# A nanobody against SecB, one mutation at a time

The starting design was a 114-residue nanobody that set all three CDRs and part of its framework against the preprotein translocase subunit SecB from Bacteroidales.

Target: MEITLEKTIADKLDLRRVTNSSKKTLRKFNLRYEIRTIEGEPQRFVIYFKMDVYNTAAFKLKIEYAAIFKTSEDINMDFLTSHFTKINAPAIAYPYLRSYVSFICLNSGLEPAILPTINFIEFSKENFSEENN

Starting nanobody: QVQLVETGGGLVQPGGSLRLSCTASGFTGNILFMTWYRQAPGKQRELVAVIFSLDGNTNYTDSVRGRFTISRDNTKNMVYLQMNSLKPEDTAVYYCNVNSANSWGQGTQVTVSS

The predicted pose of the binder on its target:
Amino acid sequence: MEITLEKTIADKLDLRRVTNSSKKTLRKFNLRYEIRTIEGEPQRFVIYFKMDVYNTAAFKLKIEYAAIFKTSEDINMDFLTSHFTKINAPAIAYPYLRSYVSFICLNSGLEPAILPTINFIEFSKENFSEENN
Amino acid sequence: QVQLVETGGGLVQPGGSLRLSCTASGFTGNILFMTWYRQAPGKQRELVAVIFSLDGNTNYTDSVRGRFTISRDNTKNMVYLQMNSLKPEDTAVYYCNVNSANSWGQGTQVTVSS
């Protein structure tokens, strides 16, 4: 079974500046993802990211980001719960999301958000950090 | 340590129904999906149903599609399997899992017999 990243889509993007009402700067990063299929397309699946990036002194960013993968074989339920979808696909797609977020921040007059690298093996086993100071 | 506890199994006649429940405790990671497996005597454990945690999308093996429904309590680490129109072929020990982890509960026995 081979997988290839075919396309990325920023499905939802909400970036808001935050008025400086907080006396304490707090940075929050929350990432979740889901594995989806497309009806009638037995050789494609989607890694759908939901990400929140929050800097209490500057901005809130919410993004829903779809990464569409093509497979060399038809997808079944065993594949959808495999390491290909749990680990490999999100690891391939996440750098694109990370770069997109940094680009959006830069072009919105904000410092580029430098998001962490993620080990998706560990991400699937343990709660990823929800808060970075 | 993840602890998985399956309940709700029992003896039922063909055409009957059962509702299985599973509690996952001790899991602190990001839950991507929860699953039900079953293992009939002398057979390998097989994946029966999956529910994905973000949007609640579901999938089923062909032999149970339309008869079984996987569901989840959004506020808890609990997953359910509603089993309708049960057949003798559904006789197995049923197991839940989180993220396809290599940690298993004791399972719950389902026996479909007249």

Residues are numbered sequentially along each chain, without an antibody numbering scheme. CDR2 lay against the target strand running from Arg32 to Arg36, while the binder's Leu47, Val50 and Asn59 covered the helix carrying the target's Met77 and Thr81. CDR1 and CDR3 reached the target's Lys86 and its stretch from Phe123 to Asn127. Every structure and binding outcome here was computed, and none was measured.

## CDR2 against the helix and strand

Val50→Ser gave a far poorer predicted binder. Valine had packed against the target's Met77 and Thr81, and with serine no reliable complex emerged. A small polar group probably could not replace that nonpolar cover.

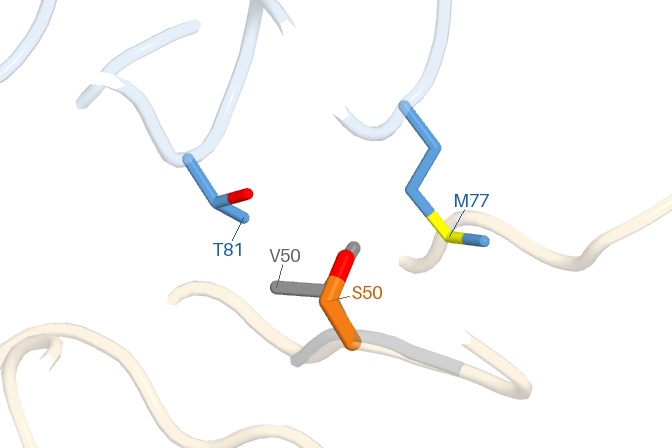
Val50→Ser laid onto the earlier pose beside target Met77 and Thr81, with the old side chain gray, the new one orange and target residues blue. Each close-up shows one of several predicted models, with close polar atoms joined by dashes; only those that persist from model to model count as bonds in the text.

Leu54→Ile left predicted binding about level. Leucine had touched the target's Arg32, Tyr33, Glu34 and Lys50, whereas isoleucine kept only Glu34. The pose shifted, costing the binder's Asp55 its salt bridge to target Arg36 but adding CDR1 contacts that may have compensated.

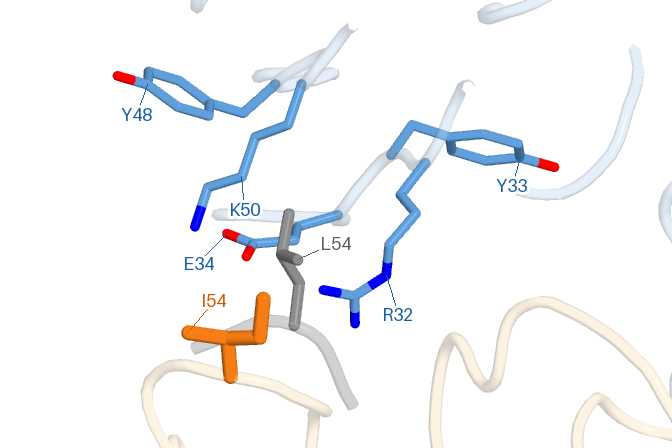
Leu54→Ile with target Arg32, Tyr33, Glu34 and Lys50.

Leu54→Arg was computed to be strongly unfavorable, and yielded no convincing pose. It plausibly forced a long, positive side chain up against the target's Arg32 and Lys50.

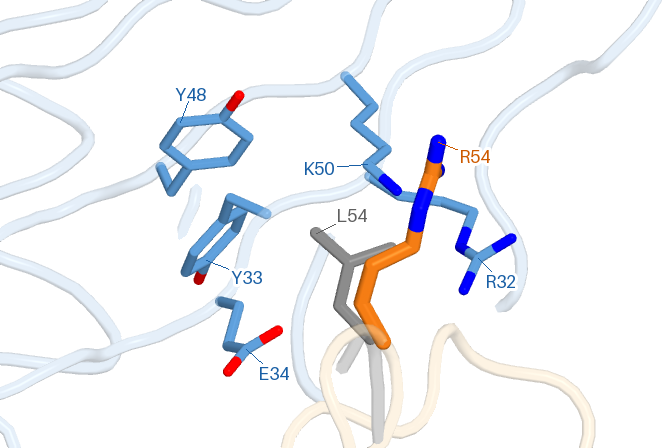
Leu54→Arg laid onto the earlier pose, with target Arg32, Tyr33, Glu34 and Lys50.

## The CDR1 edge

Gly29→Ile was predicted to diminish binding sharply. Glycine had only grazed the target's Lys125, Glu126 and Asn127, yet the mutant could not be placed with confidence. The loop may need glycine's small size or backbone freedom.

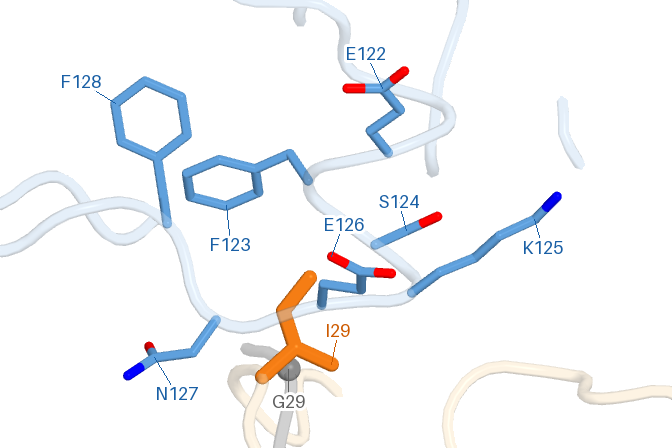
Gly29→Ile laid onto the earlier pose, along target Glu122 to Phe128.

Thr28→Val made little predicted difference. A backbone hydrogen bond with the target's Asn127 gave way to a glancing contact with Lys125, suggesting that neither the bond nor threonine's hydroxyl was essential.

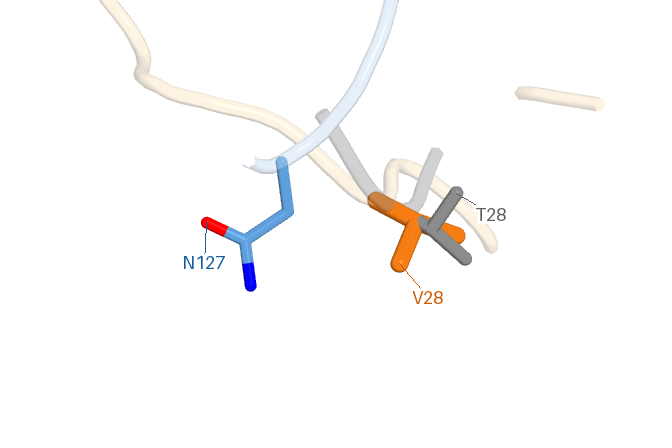
Thr28→Val beside target Asn127.

## The charged end of CDR2

Asp55→Glu was predicted to boost binding, and the mutant became the working design. Glutamate kept the salt bridge to the target's Arg36 and a backbone hydrogen bond to Glu34, whose negative charge remained close by. It lost the packing on Glu34 and the salt bridge to target Lys50. A longer side chain may simply have fitted more comfortably, but the contacts do not explain the gain.

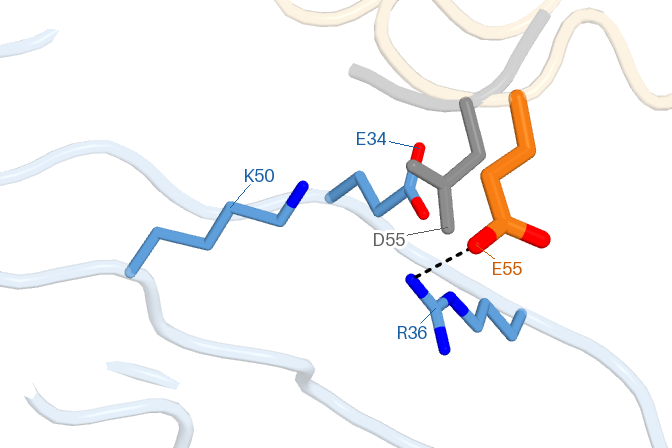
Asp55→Glu with target Glu34, Arg36 and Lys50.

## CDR1 and CDR3 around the target's last helix

Asn30→Met was computed to be unfavorable. Asparagine had packed on the target's Phe123 and hydrogen-bonded to its backbone. Methionine gave up the bond and spread across the target's Arg32, Tyr33 and Phe123, while the binder's Asn99 lost its packing on target Ser124. In this pose, the added packing apparently did not cover the losses.

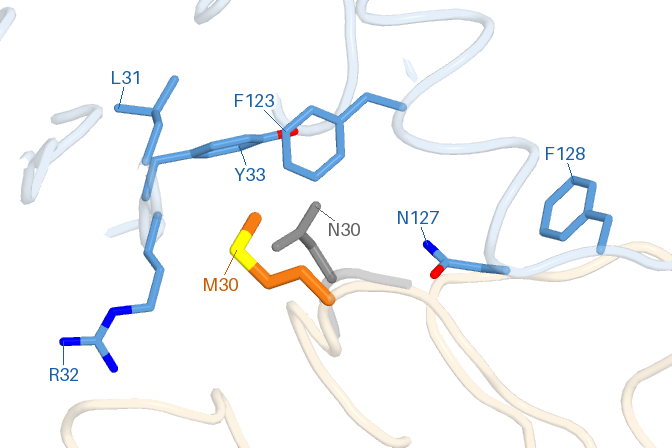
Asn30→Met with target Arg32, Tyr33 and Phe123.

Gly29→Tyr produced a poorer predicted binder. In the working design, glycine shared a backbone hydrogen bond with the target's Glu126, but tyrosine found no stable partner. The binder's Asn99 also lost hold of target Ser124, so the ring may have disturbed the neighboring loop.

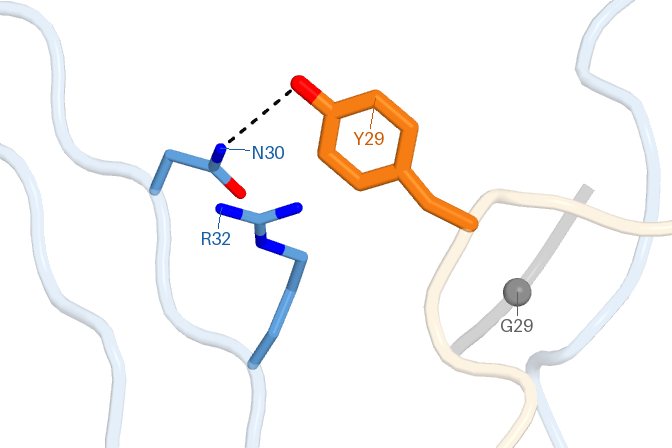
Gly29→Tyr with the old binder laid onto the new pose, near target Asn30 and Arg32.

Asn99→Leu was predicted to diminish binding severely, leaving no credible pose. This CDR3 asparagine had hydrogen-bonded to the target's Lys86 through its own backbone, and to the backbone of Ser124. Leucine is similar in size but has no amide, which points to a need for polar side-chain chemistry.

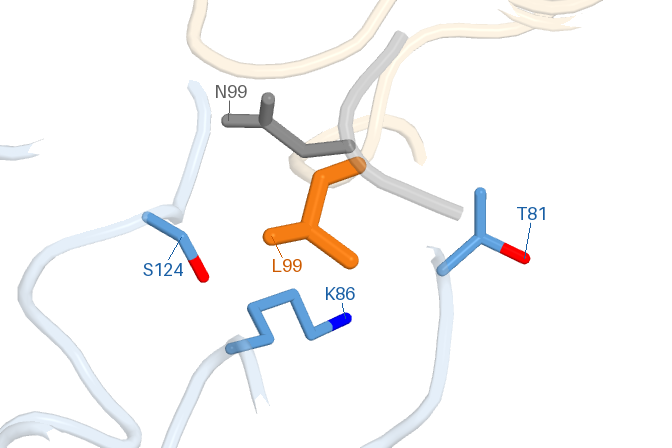
Asn99→Leu laid onto the earlier pose, with target Thr81, Lys86 and Ser124.

## The strand between CDR2 and CDR1

Leu54→Gly was computed to be favorable and was carried forward alongside Glu55. Leucine's packing on the target strand and Lys50 shrank to a brush with Glu34, and the pose shifted. The binder's Glu55 lost its backbone bond to target Glu34 but escaped that residue's like charge. The binder's Phe27 and Phe33 gained packing on target Asn127 and Ile35, respectively, and its Asn30 switched its hydrogen bond from target Phe123 to Tyr33. Removing the side chain seems to have let the nanobody settle differently.

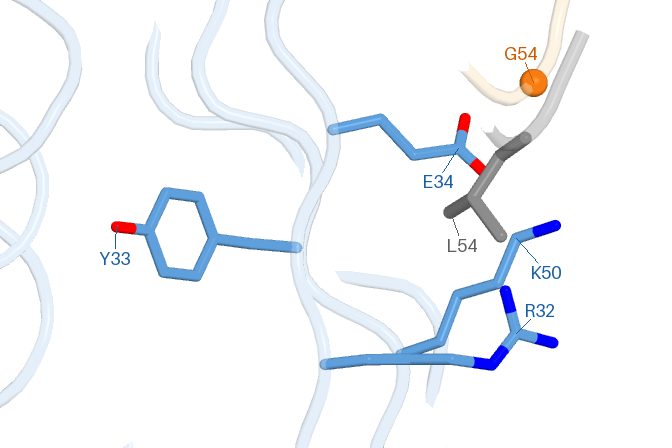
Leu54→Gly with target Arg32, Tyr33, Glu34 and Lys50.

Thr28→Asp made a poorer predicted binder than the working design. A backbone hydrogen bond to the target's Asn127 was replaced by slight contact with Glu126 and Asn127. Since valine had lost such a bond without harm, repulsion from Glu126 is the likelier cause.

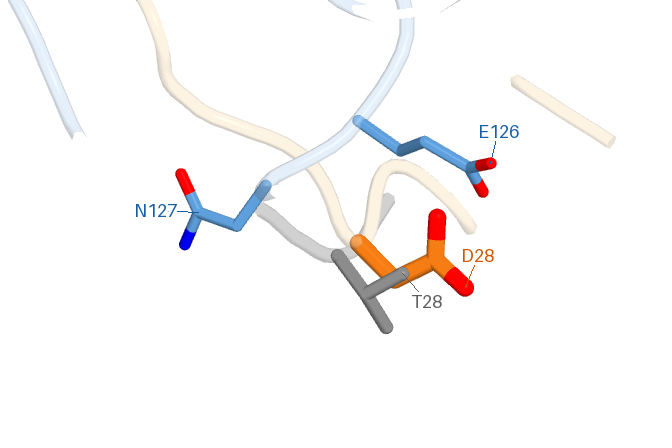
Thr28→Asp beside target Glu126 and Asn127.

Asn30→Met, now alongside Gly54, was predicted to boost binding and joined the working design. Asparagine had packed on the target's Arg32 and Phe123 and bonded to the backbone of Tyr33, while methionine packed against all three. This time the binder's Asn99 gained a hydrogen bond to target Ser124, though Phe27 left target Asn127. Only position 54 differed from the earlier attempt, so the shifted pose probably accommodated methionine better.

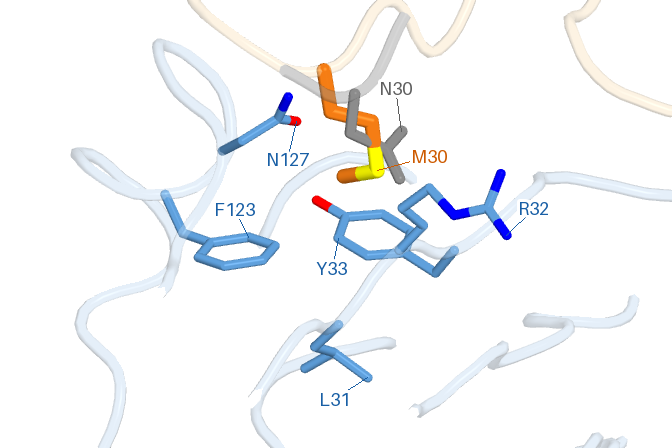
Asn30→Met with target Arg32, Tyr33, Phe123 and Asn127.

## The loops beside Ser124 and Lys125

Gly29→Tyr was computed to be unfavorable in this background too. Tyrosine packed on the target's Lys125 but gave up glycine's backbone hydrogen bond with it, and the binder's Leu47 slipped off target Asp78. Again, the loop seemed to cope badly with bulk.

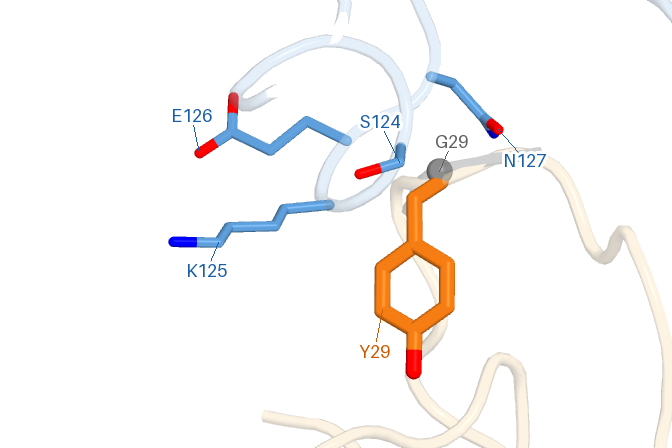
Gly29→Tyr along target Ser124 to Asn127.

Ser100→Pro was predicted to diminish binding. Serine had hydrogen-bonded to the backbone of the target's Thr81, whereas proline, which cannot donate a hydrogen bond, rested on target Ser124. The binder's Asn99 lost both its bonds and Leu47 left target Asp78, suggesting that the rigid ring unsettled CDR3.

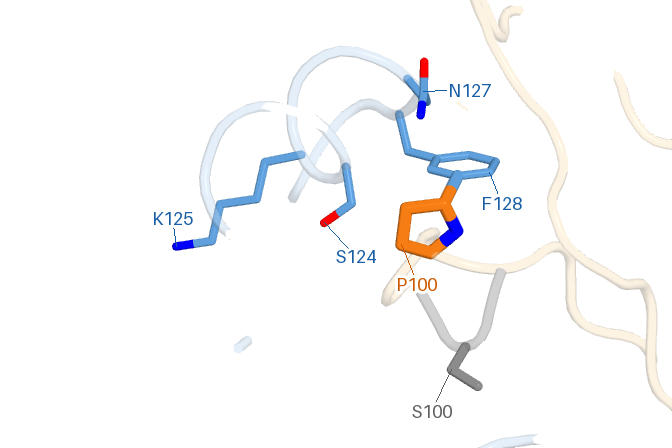
Ser100→Pro with the old binder laid onto the new pose, near target Ser124, Lys125, Asn127 and Phe128.

## CDR2 beside Ile35 and Arg36

Phe52→Trp gave a much poorer predicted binder. Tryptophan retained phenylalanine's packing on the target's Ile35 and Leu80, and even added a hydrogen bond to the Leu80 backbone. Those contacts leave the drop unexplained, although the larger ring may have been crowded.

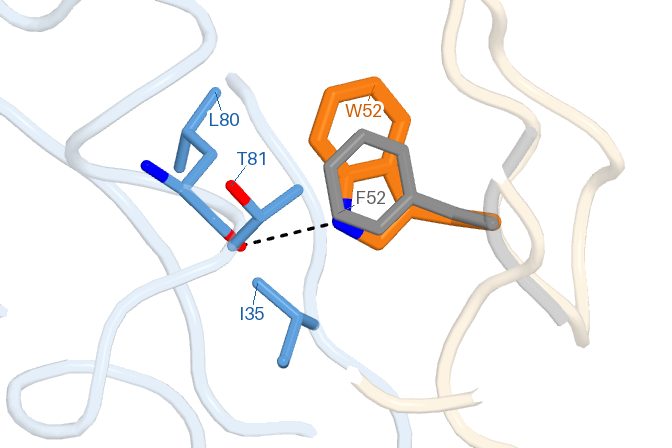
Phe52→Trp with target Ile35, Leu80 and Thr81.

Glu55→Val was computed to be roughly neutral, so glutamate stayed. Valine still packed on the target's Arg36 without the salt bridge. Elsewhere, the binder's Phe27 regained target Asn127 and Asn99 lost its bond to target Ser124. The charge pair appeared dispensable in this pose.

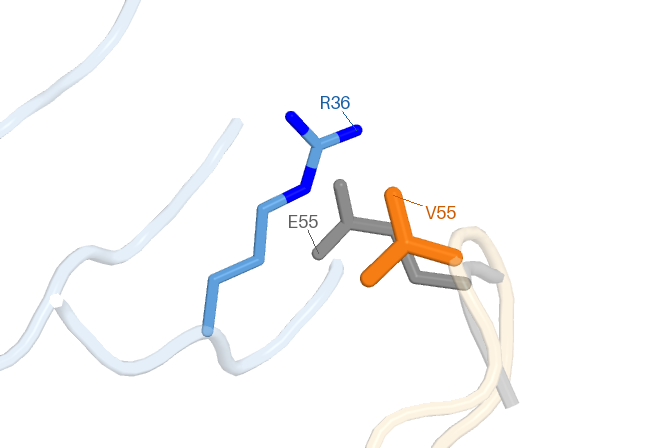
Glu55→Val beside target Arg36.

## The rim around Lys125

Thr28→Arg hardly moved predicted binding. Threonine by now only skimmed the target's Lys125, Glu126 and Asn127, and arginine skimmed Asn127 alone, forming no salt bridge with Glu126.

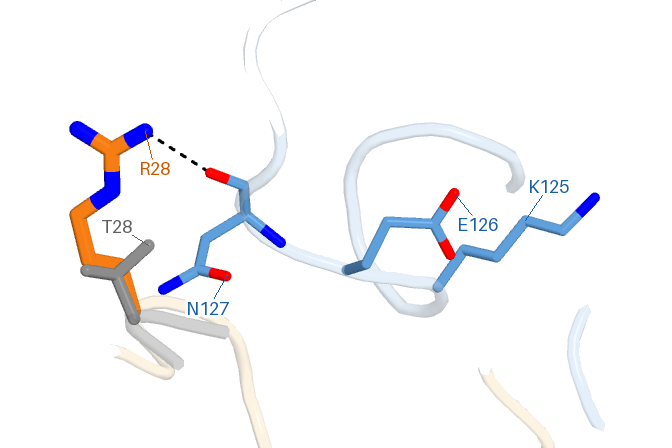
Thr28→Arg with target Lys125, Glu126 and Asn127.

Asn99→Arg was computed to be highly unfavorable. Asparagine had bonded to the target's Lys86 and Ser124, but with arginine no trustworthy complex formed. Extra length and a positive charge near Lys86 may both have hurt. Together with the leucine result, this suggests a site suited to a compact, neutral, polar residue.

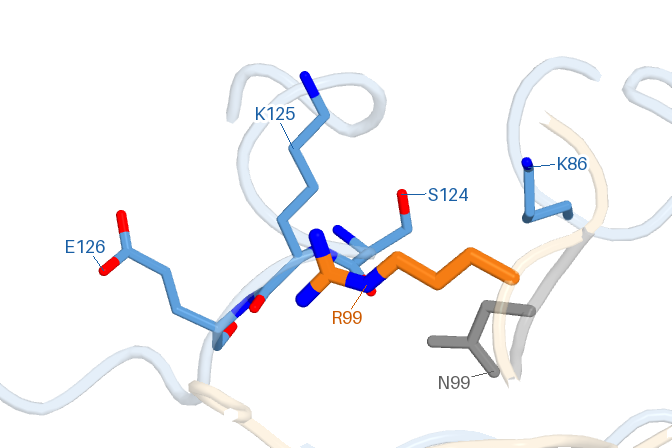
Asn99→Arg laid onto the earlier pose, with target Lys86, Ser124, Lys125 and Glu126.

## What the SecB surface asks for

The best design combined Asp55→Glu, Leu54→Gly and Asn30→Met. It was a far better predicted binder than the start, with a confidently modelled interface.

Final nanobody: QVQLVETGGGLVQPGGSLRLSCTASGFTGMILFMTWYRQAPGKQRELVAVIFSGEGNTNYTDSVRGRFTISRDNTKNMVYLQMNSLKPEDTAVYYCNVNSANSWGQGTQVTVSS

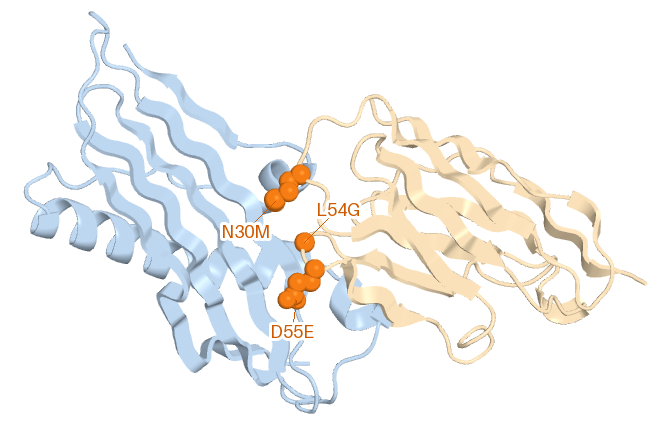
The final complex, with the target pale blue, the binder pale orange and side chains that differ from the start shown as orange spheres.

The predictions favor nonpolar cover over the target's Met77, Thr81, Ile35 and Leu80, centered on the binder's Val50 and Phe52. Leu32, Phe33, Leu47 and Asn59 added contacts but were never varied. In CDR3, they favor the small hydrogen-bonding residues Asn99 and Ser100, facing the target's Lys86, Ser124 and Thr81.

They also favor glycine at binder positions 29 and 54, and methionine at 30 against the target's Arg32, Tyr33 and Phe123, an advantage seen only with Gly54 present. Binder position 55 accepted glutamate or valine against target Arg36, and position 28 tolerated threonine, valine or arginine.

In the binder, the predictions argue against serine at 50, tryptophan at 52, arginine at 54, bulk at 29, aspartate at 28, leucine or arginine at 99, and proline at 100.